User: Which surface does this 63-residue minibinder cover on its target, the SSB domain of single-stranded DNA-binding protein 2 from Streptomyces avermitilis?

Target: MNETIVCVVGNVATRPVYRELASGASARFRLAVTSRYWDREKSEWKDGHTNFFTVWANRALATNVGASLSVGDPVVVQGRLKVRTEAREGQNWTSADIDALAVGHDL

Starting binder: DKYLEEVLKKRPKVKKEYDKLVKEYGKDNIRVADLSTSDGKLYYLYLRNPDGSAVLISIVKEN

Model: It covers a largely nonpolar patch of sheet that includes target Cys7, Val9, Val76 and Ala102. The binder's first strand pairs with the target's backbone from Val103 to Leu107, and its second lays side chains across the patch. All structures and binding effects here are computed predictions, not measurements.

User: Binder Thr37 rests against target Ala102. Does T37S strengthen binding?

Model: Yes, it strengthens predicted binding. Ser37 keeps that contact, so the threonine methyl may simply be surplus bulk. This mutant becomes the parent sequence, the best so far, on which the next swap is made.

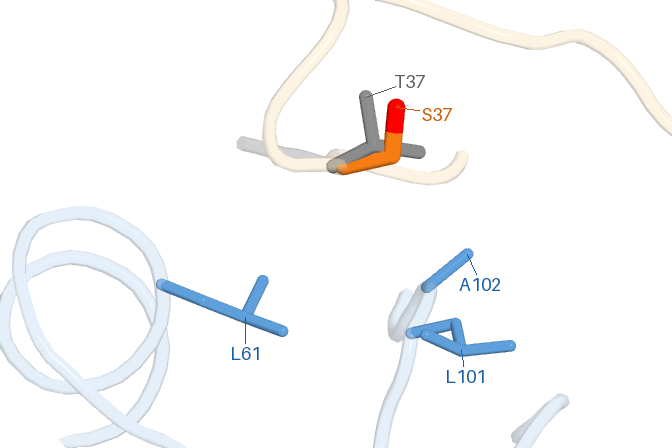
T37S, with the old side chain gray, the new one orange, and target Leu61, Leu101 and Ala102 blue. Only one of the repeated predictions is pictured each time, with dashes for its possible hydrogen bonds; the text counts only contacts that most of the models share.

User: Binder Asp1 has no steady partner, while Ser37 meets target Ala102. Is binding gained or reduced with D1Y/S37L?

Model: Reduced, in the prediction, so the parent sequence stays. Tyr1 grazes target Leu107, Leu37 only brushes Leu101 and Ala102, and backbone hydrogen bonds to target Val103 and His105 disappear. Leucine may pry the paired strands apart, though neither swap is tested alone.

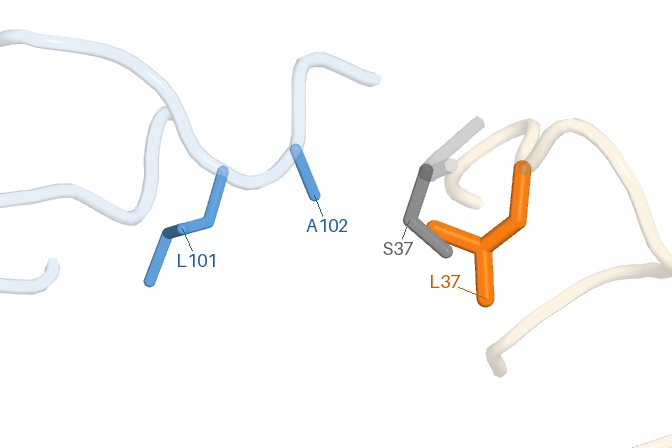
S37L beside target Leu101 and Ala102.

User: Binder Leu35 contacts target Val76 and Ala102 through Gly104, while Ser36 touches target Asn64 and pairs with Val103. What's the verdict on L35Y/S36N?

Model: Unfavourable, with far weaker predicted binding. The binder has no reliable placement, so there are no new contacts to read. Larger side chains may crowd the strand pairing.

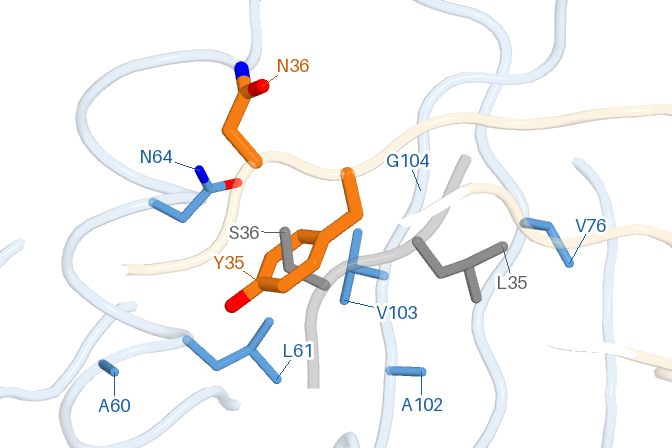
L35Y/S36N amid target residues including Asn64, Val76, Val103 and Gly104.

User: Tyr44, on the binder's second strand, touches target Cys7 and hydrogen-bonds to Gln78. Is the Y44W mutant a poorer binder than the parent sequence?

Model: No, it is predicted to be far better, and it is carried forward. Trp44 gives up the hydrogen bond but lies against target Val76, Gln78 and Ala102, where its broader ring probably buries more nonpolar surface. Binder Arg48 and Pro50 also gain hydrogen bonds to the target's backbone.

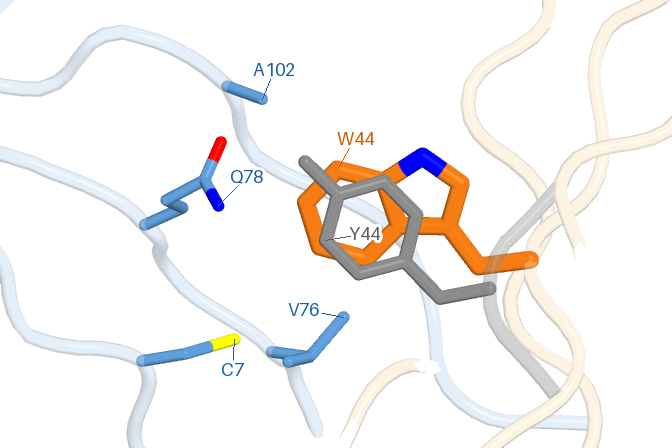
Y44W with target Cys7, Val76, Gln78 and Ala102.

User: In this parent sequence, neither Lys10 in the first helix nor Ser36 steadily touches the target. Is the interaction likely to be reinforced by K10R/S36F?

Model: No, it is expected to be greatly undermined. Arg10 stays unengaged, and Phe36 meets target Asn64 and Val103, but binder Trp44 loses target Ala102 and binder Val7 loses Leu107. Accommodating the ring may shift the binder.

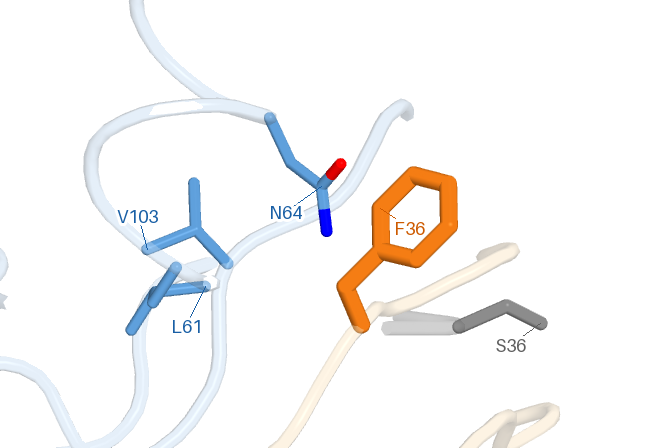
S36F near target Leu61, Asn64 and Val103, with the old binder overlaid on the new pose.

User: Binder Leu35 now rests on target Val103 and Gly104, and Arg48 reaches target Val9 and the Thr34 backbone. Estimate whether L35Y/R48Q improves, impairs, or maintains binding.

Model: It likely impairs it severely, and no dependable complex is predicted. Tyrosine may be too large at position 35, or glutamine too short to replace arginine.

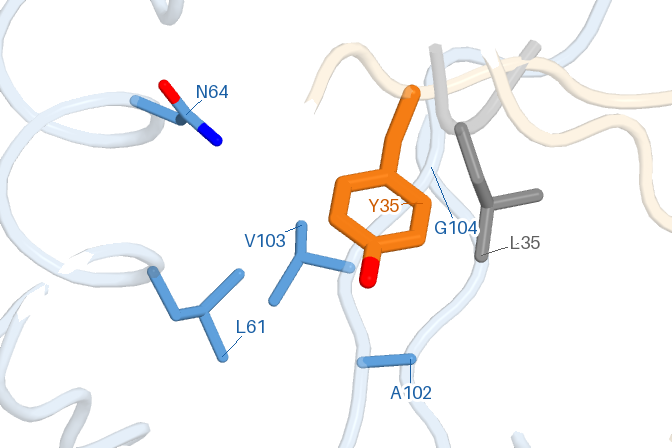
L35Y with target Leu61, Asn64 and Ala102 through Gly104.

User: Does L35E alone, at that same contact with target Val103 and Gly104, strengthen binding?

Model: No, predicted binding gets much weaker, and the binder's position becomes uncertain. Burying a carboxylate against this nonpolar stretch is probably costly.

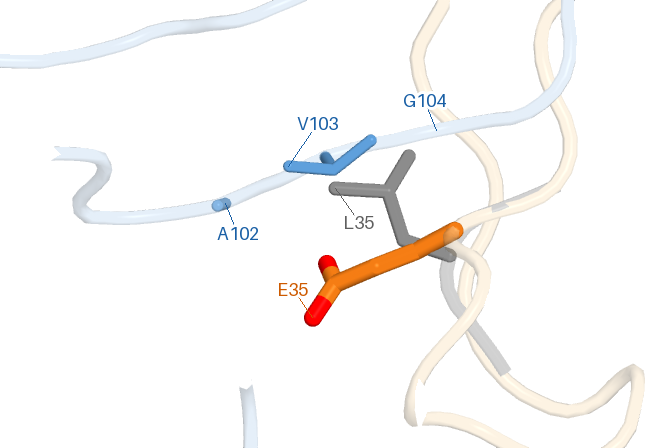
L35E facing target Ala102, Val103 and Gly104.

User: Binder Asp34 pairs its backbone with target His105 and leans on Leu107. Is binding gained or reduced with D34A?

Model: Sharply reduced, by prediction, with no trustworthy arrangement. Alanine could make the same backbone bond, which suggests that the side chain's length or polarity matters too.

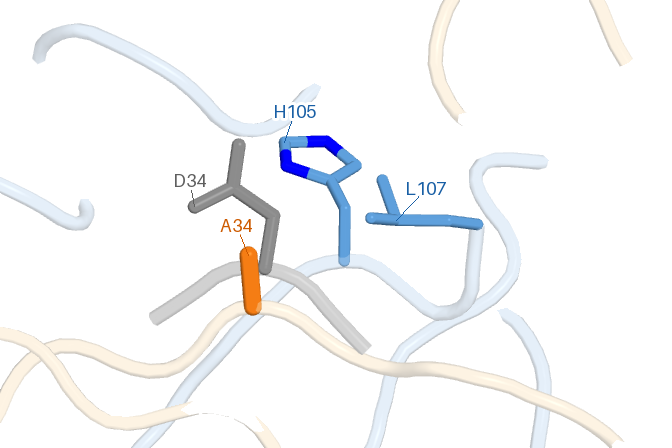
D34A beside target His105 and Leu107.

User: Binder Tyr43 touches target Leu107, and Gly52, on the third strand, shares a backbone bond with target Val9. What's the verdict on Y43T/G52L?

Model: Unfavourable, with far weaker computed binding and no settled placement. Leucine may not fit where glycine does, and threonine may cover less of the target, but their effects can't be separated.

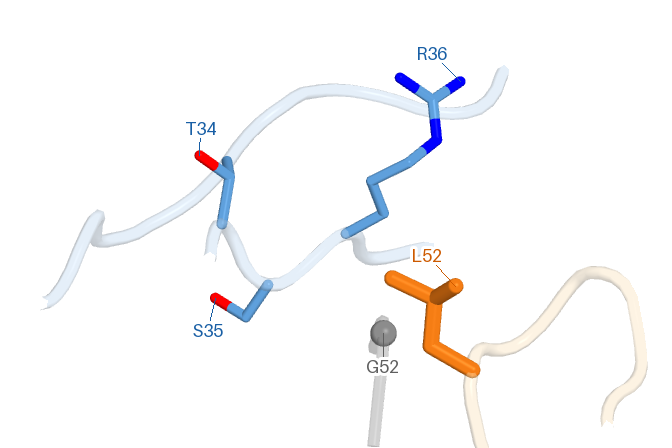
G52L near target Thr34, Ser35 and Arg36, with the old binder overlaid on the new pose.

User: Binder Ser53 just brushes target Cys7 and Val8. Is the S53T mutant a poorer binder than the parent sequence?

Model: No, it is modelled as a better binder, and the swap is kept. Thr53 makes the same faint contacts, so they don't explain the gain. Threonine's preference for strands may steady this edge.

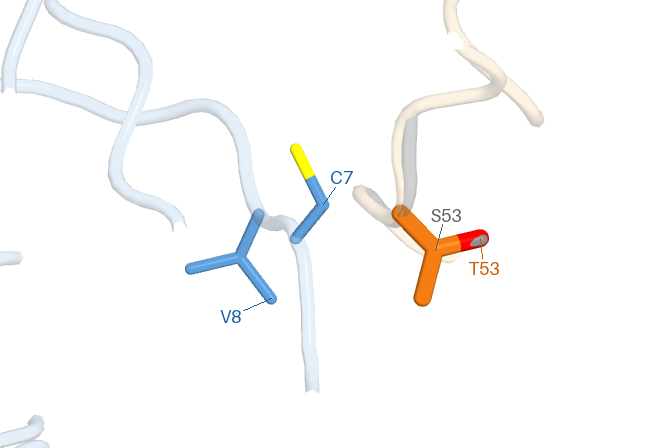
S53T next to target Cys7 and Val8.

User: Binder Asp34 still meets target His105 and Leu107, while Ser37 now grazes target Asn64. Is the interaction likely to be reinforced by D34F/S37L?

Model: No, it is predicted to be badly undermined. Phe34 keeps those contacts and adds packing against target His105, while Leu37 finds no steady partner. Binder Arg48 also approaches target Arg36, so repulsion between positive charges may contribute.

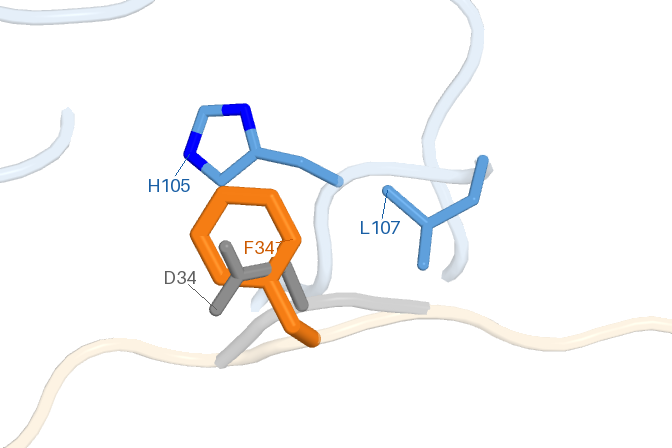
D34F with target His105 and Leu107.

User: Binder Thr53 lightly touches target Cys7 and Val8. Estimate whether T53W improves, impairs, or maintains binding.

Model: It is expected to impair it heavily. No clear binding mode emerges, suggesting that this strand edge has room for an extra methyl but not an indole ring.

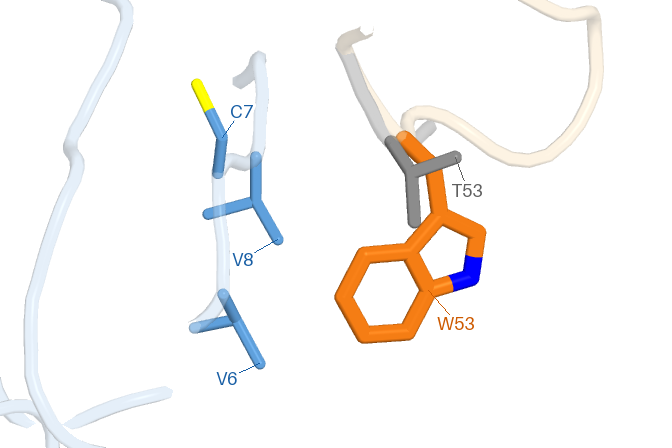
T53W alongside target Val6, Cys7 and Val8.

User: Binder Arg11 sits in a loop without steady target contact, and Trp44 covers target Val76, Gln78 and Ala102. Does R11N/W44Y strengthen binding?

Model: No, computed binding gets far weaker. Tyr44 regains target Cys7 and the Gln78 hydrogen bond but leaves Val76 and Ala102. Given the earlier Y44W result, losing tryptophan is the likely cause, though R11N may contribute.

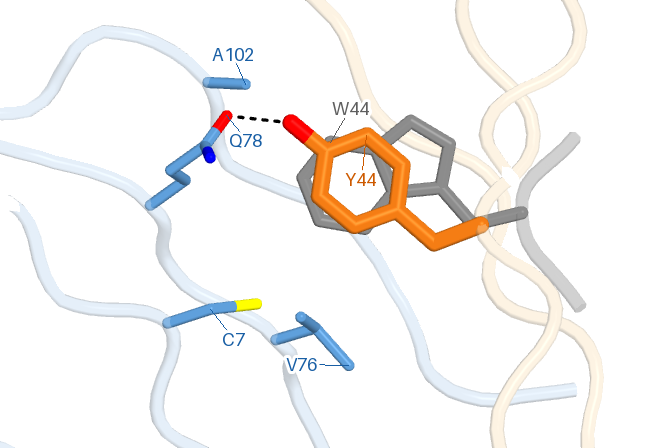
W44Y with target Cys7, Val76, Gln78 and Ala102.

User: Binder Leu35 contacts target Val103 and Gly104, while Tyr46 lies on target Val9 and Val76 and hydrogen-bonds to Asp106. Is binding gained or reduced with L35V/Y46F?

Model: Gained slightly, in the prediction, and both swaps join the parent sequence. Val35 keeps target Gly104, and Phe46 only skims the tyrosine's partners. However, binder Ser36 engages target Asn64 and Val103, and Trp44 adds target Cys7, so the smaller pair may let its neighbours settle closer.

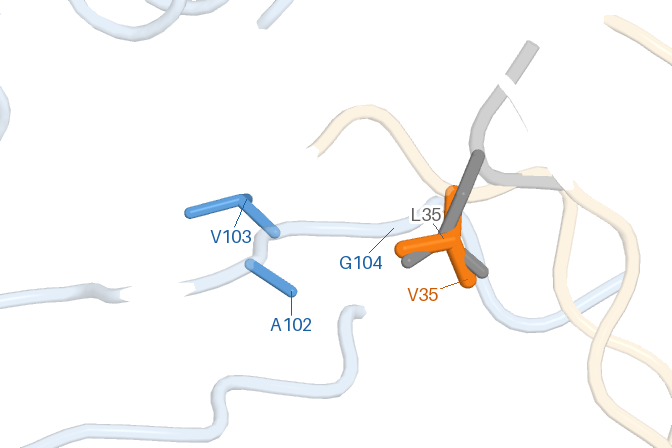
L35V facing target Ala102, Val103 and Gly104.

User: Binder Asp34 meets target His105 and Leu107, and Ser36 now hydrogen-bonds to target Asn64 and Val103. What's the verdict on D34A/S36F?

Model: Unfavourable, with much weaker predicted binding and no reliable complex. D34A alone behaves similarly, so this says little about Phe36.

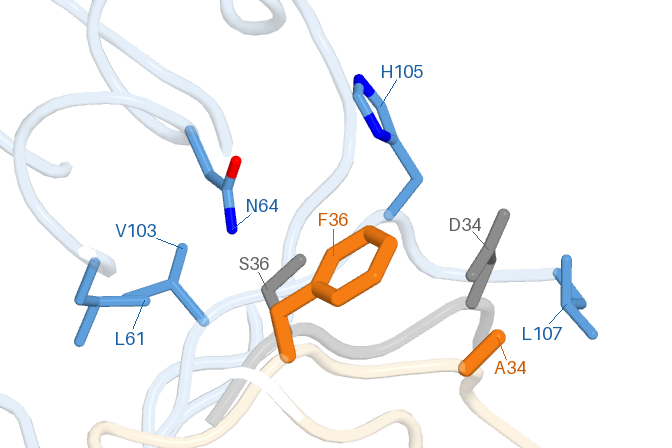
D34A/S36F with target Leu61, Asn64, Val103, His105 and Leu107.

User: Lys23, in the binder's second helix, has no steady target partner, and Ser36 has those same bonds. Is the K23A/S36F mutant a poorer binder than the parent sequence?

Model: Yes, far poorer by prediction. Phe36 keeps its backbone bond to target Val103 and touches Asn64 without hydrogen-bonding to it, while binder Val7 and Val32 lose target Leu107. Phe36 is a recurring suspect, although it never appears alone.

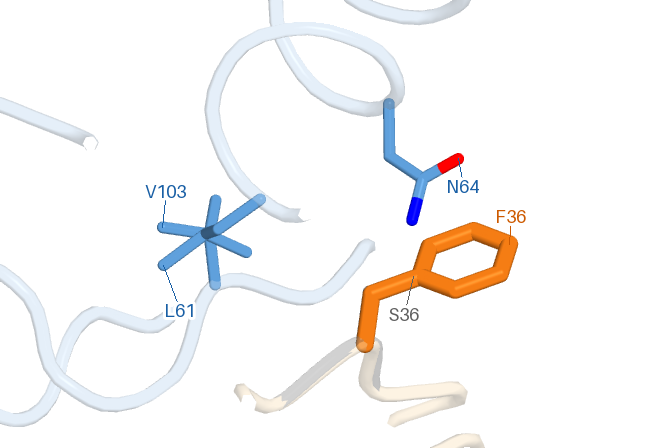
S36F beside target Leu61, Asn64 and Val103.

User: Binder Asp1 is unengaged, and Asp34 holds target His105 and Leu107. Is the interaction likely to be reinforced by D1H/D34Q?

Model: No, it is predicted to stay about as it is, so the parent sequence stands. His1 remains free and Gln34 keeps the aspartate's contacts, though binder Ser36 loses its bond to target Val103 and Trp44 loses Cys7. Position 34 apparently needs no negative charge.

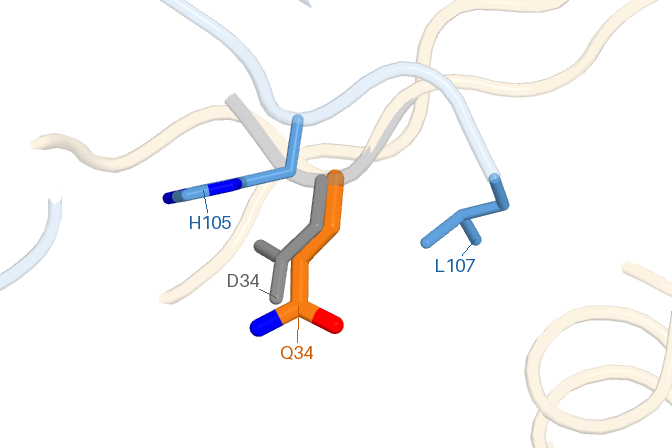
D34Q with target His105 and Leu107.

User: Neither Asp1 nor Lys2, at the binder's amino terminus, steadily touches the target. Estimate whether D1S/K2R improves, impairs, or maintains binding.

Model: It is expected to improve it slightly, and both swaps are kept. Ser1 grazes target Leu107 and Arg2 has no steady partner, so the contacts offer little explanation.

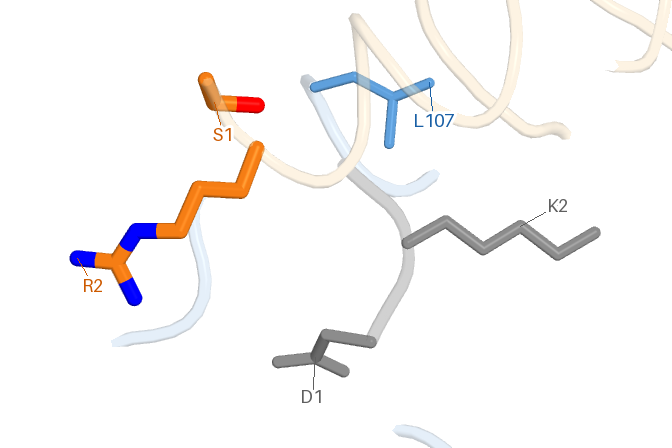
D1S/K2R near target Leu107, with the old binder overlaid on the new pose.

User: Which design is best overall, and what does this target want from a binder?

Model: The best carries D1S/K2R/L35V/T37S/Y44W/Y46F/S53T. It is predicted to bind far better than the start, with a confidently modelled interface.

Its sequence: SRYLEEVLKKRPKVKKEYDKLVKEYGKDNIRVADVSSSDGKLYWLFLRNPDGTAVLISIVKEN

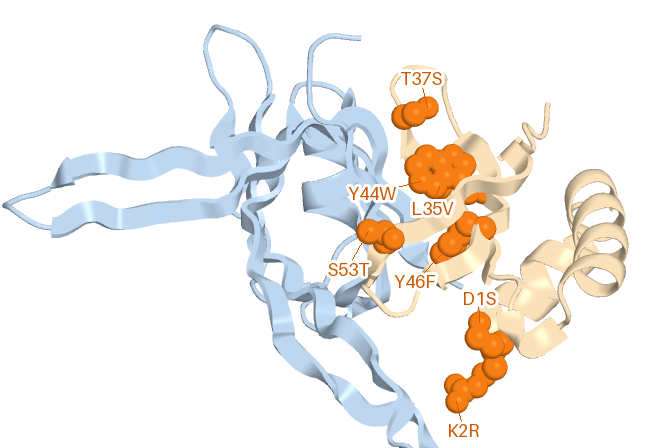
The final complex, with the target pale blue, the binder pale orange, and side chains that differ from the start as orange spheres.

The predictions favour backbone pairing on both sides of a nonpolar patch. Binder Val32, Asp34 and Ser36 pair with target Leu107, His105 and Val103, while binder Gly52 and Ala54 pair with target Val9 and Cys7. Between them, tryptophan at binder position 44 gives the clearest predicted gain, covering target Cys7, Val76, Gln78 and Ala102. Binder Phe46 and Arg48 cover target Val9, Pro50 meets target Arg36 and Trp45, and Leu4 and Val7 shelter target Leu107.

Along the binder's paired strands, the predictions favour modest side chains: aspartate or glutamine at 34, valine or leucine at 35, serine at 36 and 37, and threonine at 53. They argue against alanine at 34, glutamate at 35 and tryptophan at 53. Phenylalanine at 34 or 36, tyrosine at 35 and leucine at 37 or 52 also look best avoided, though that evidence comes only from combined swaps.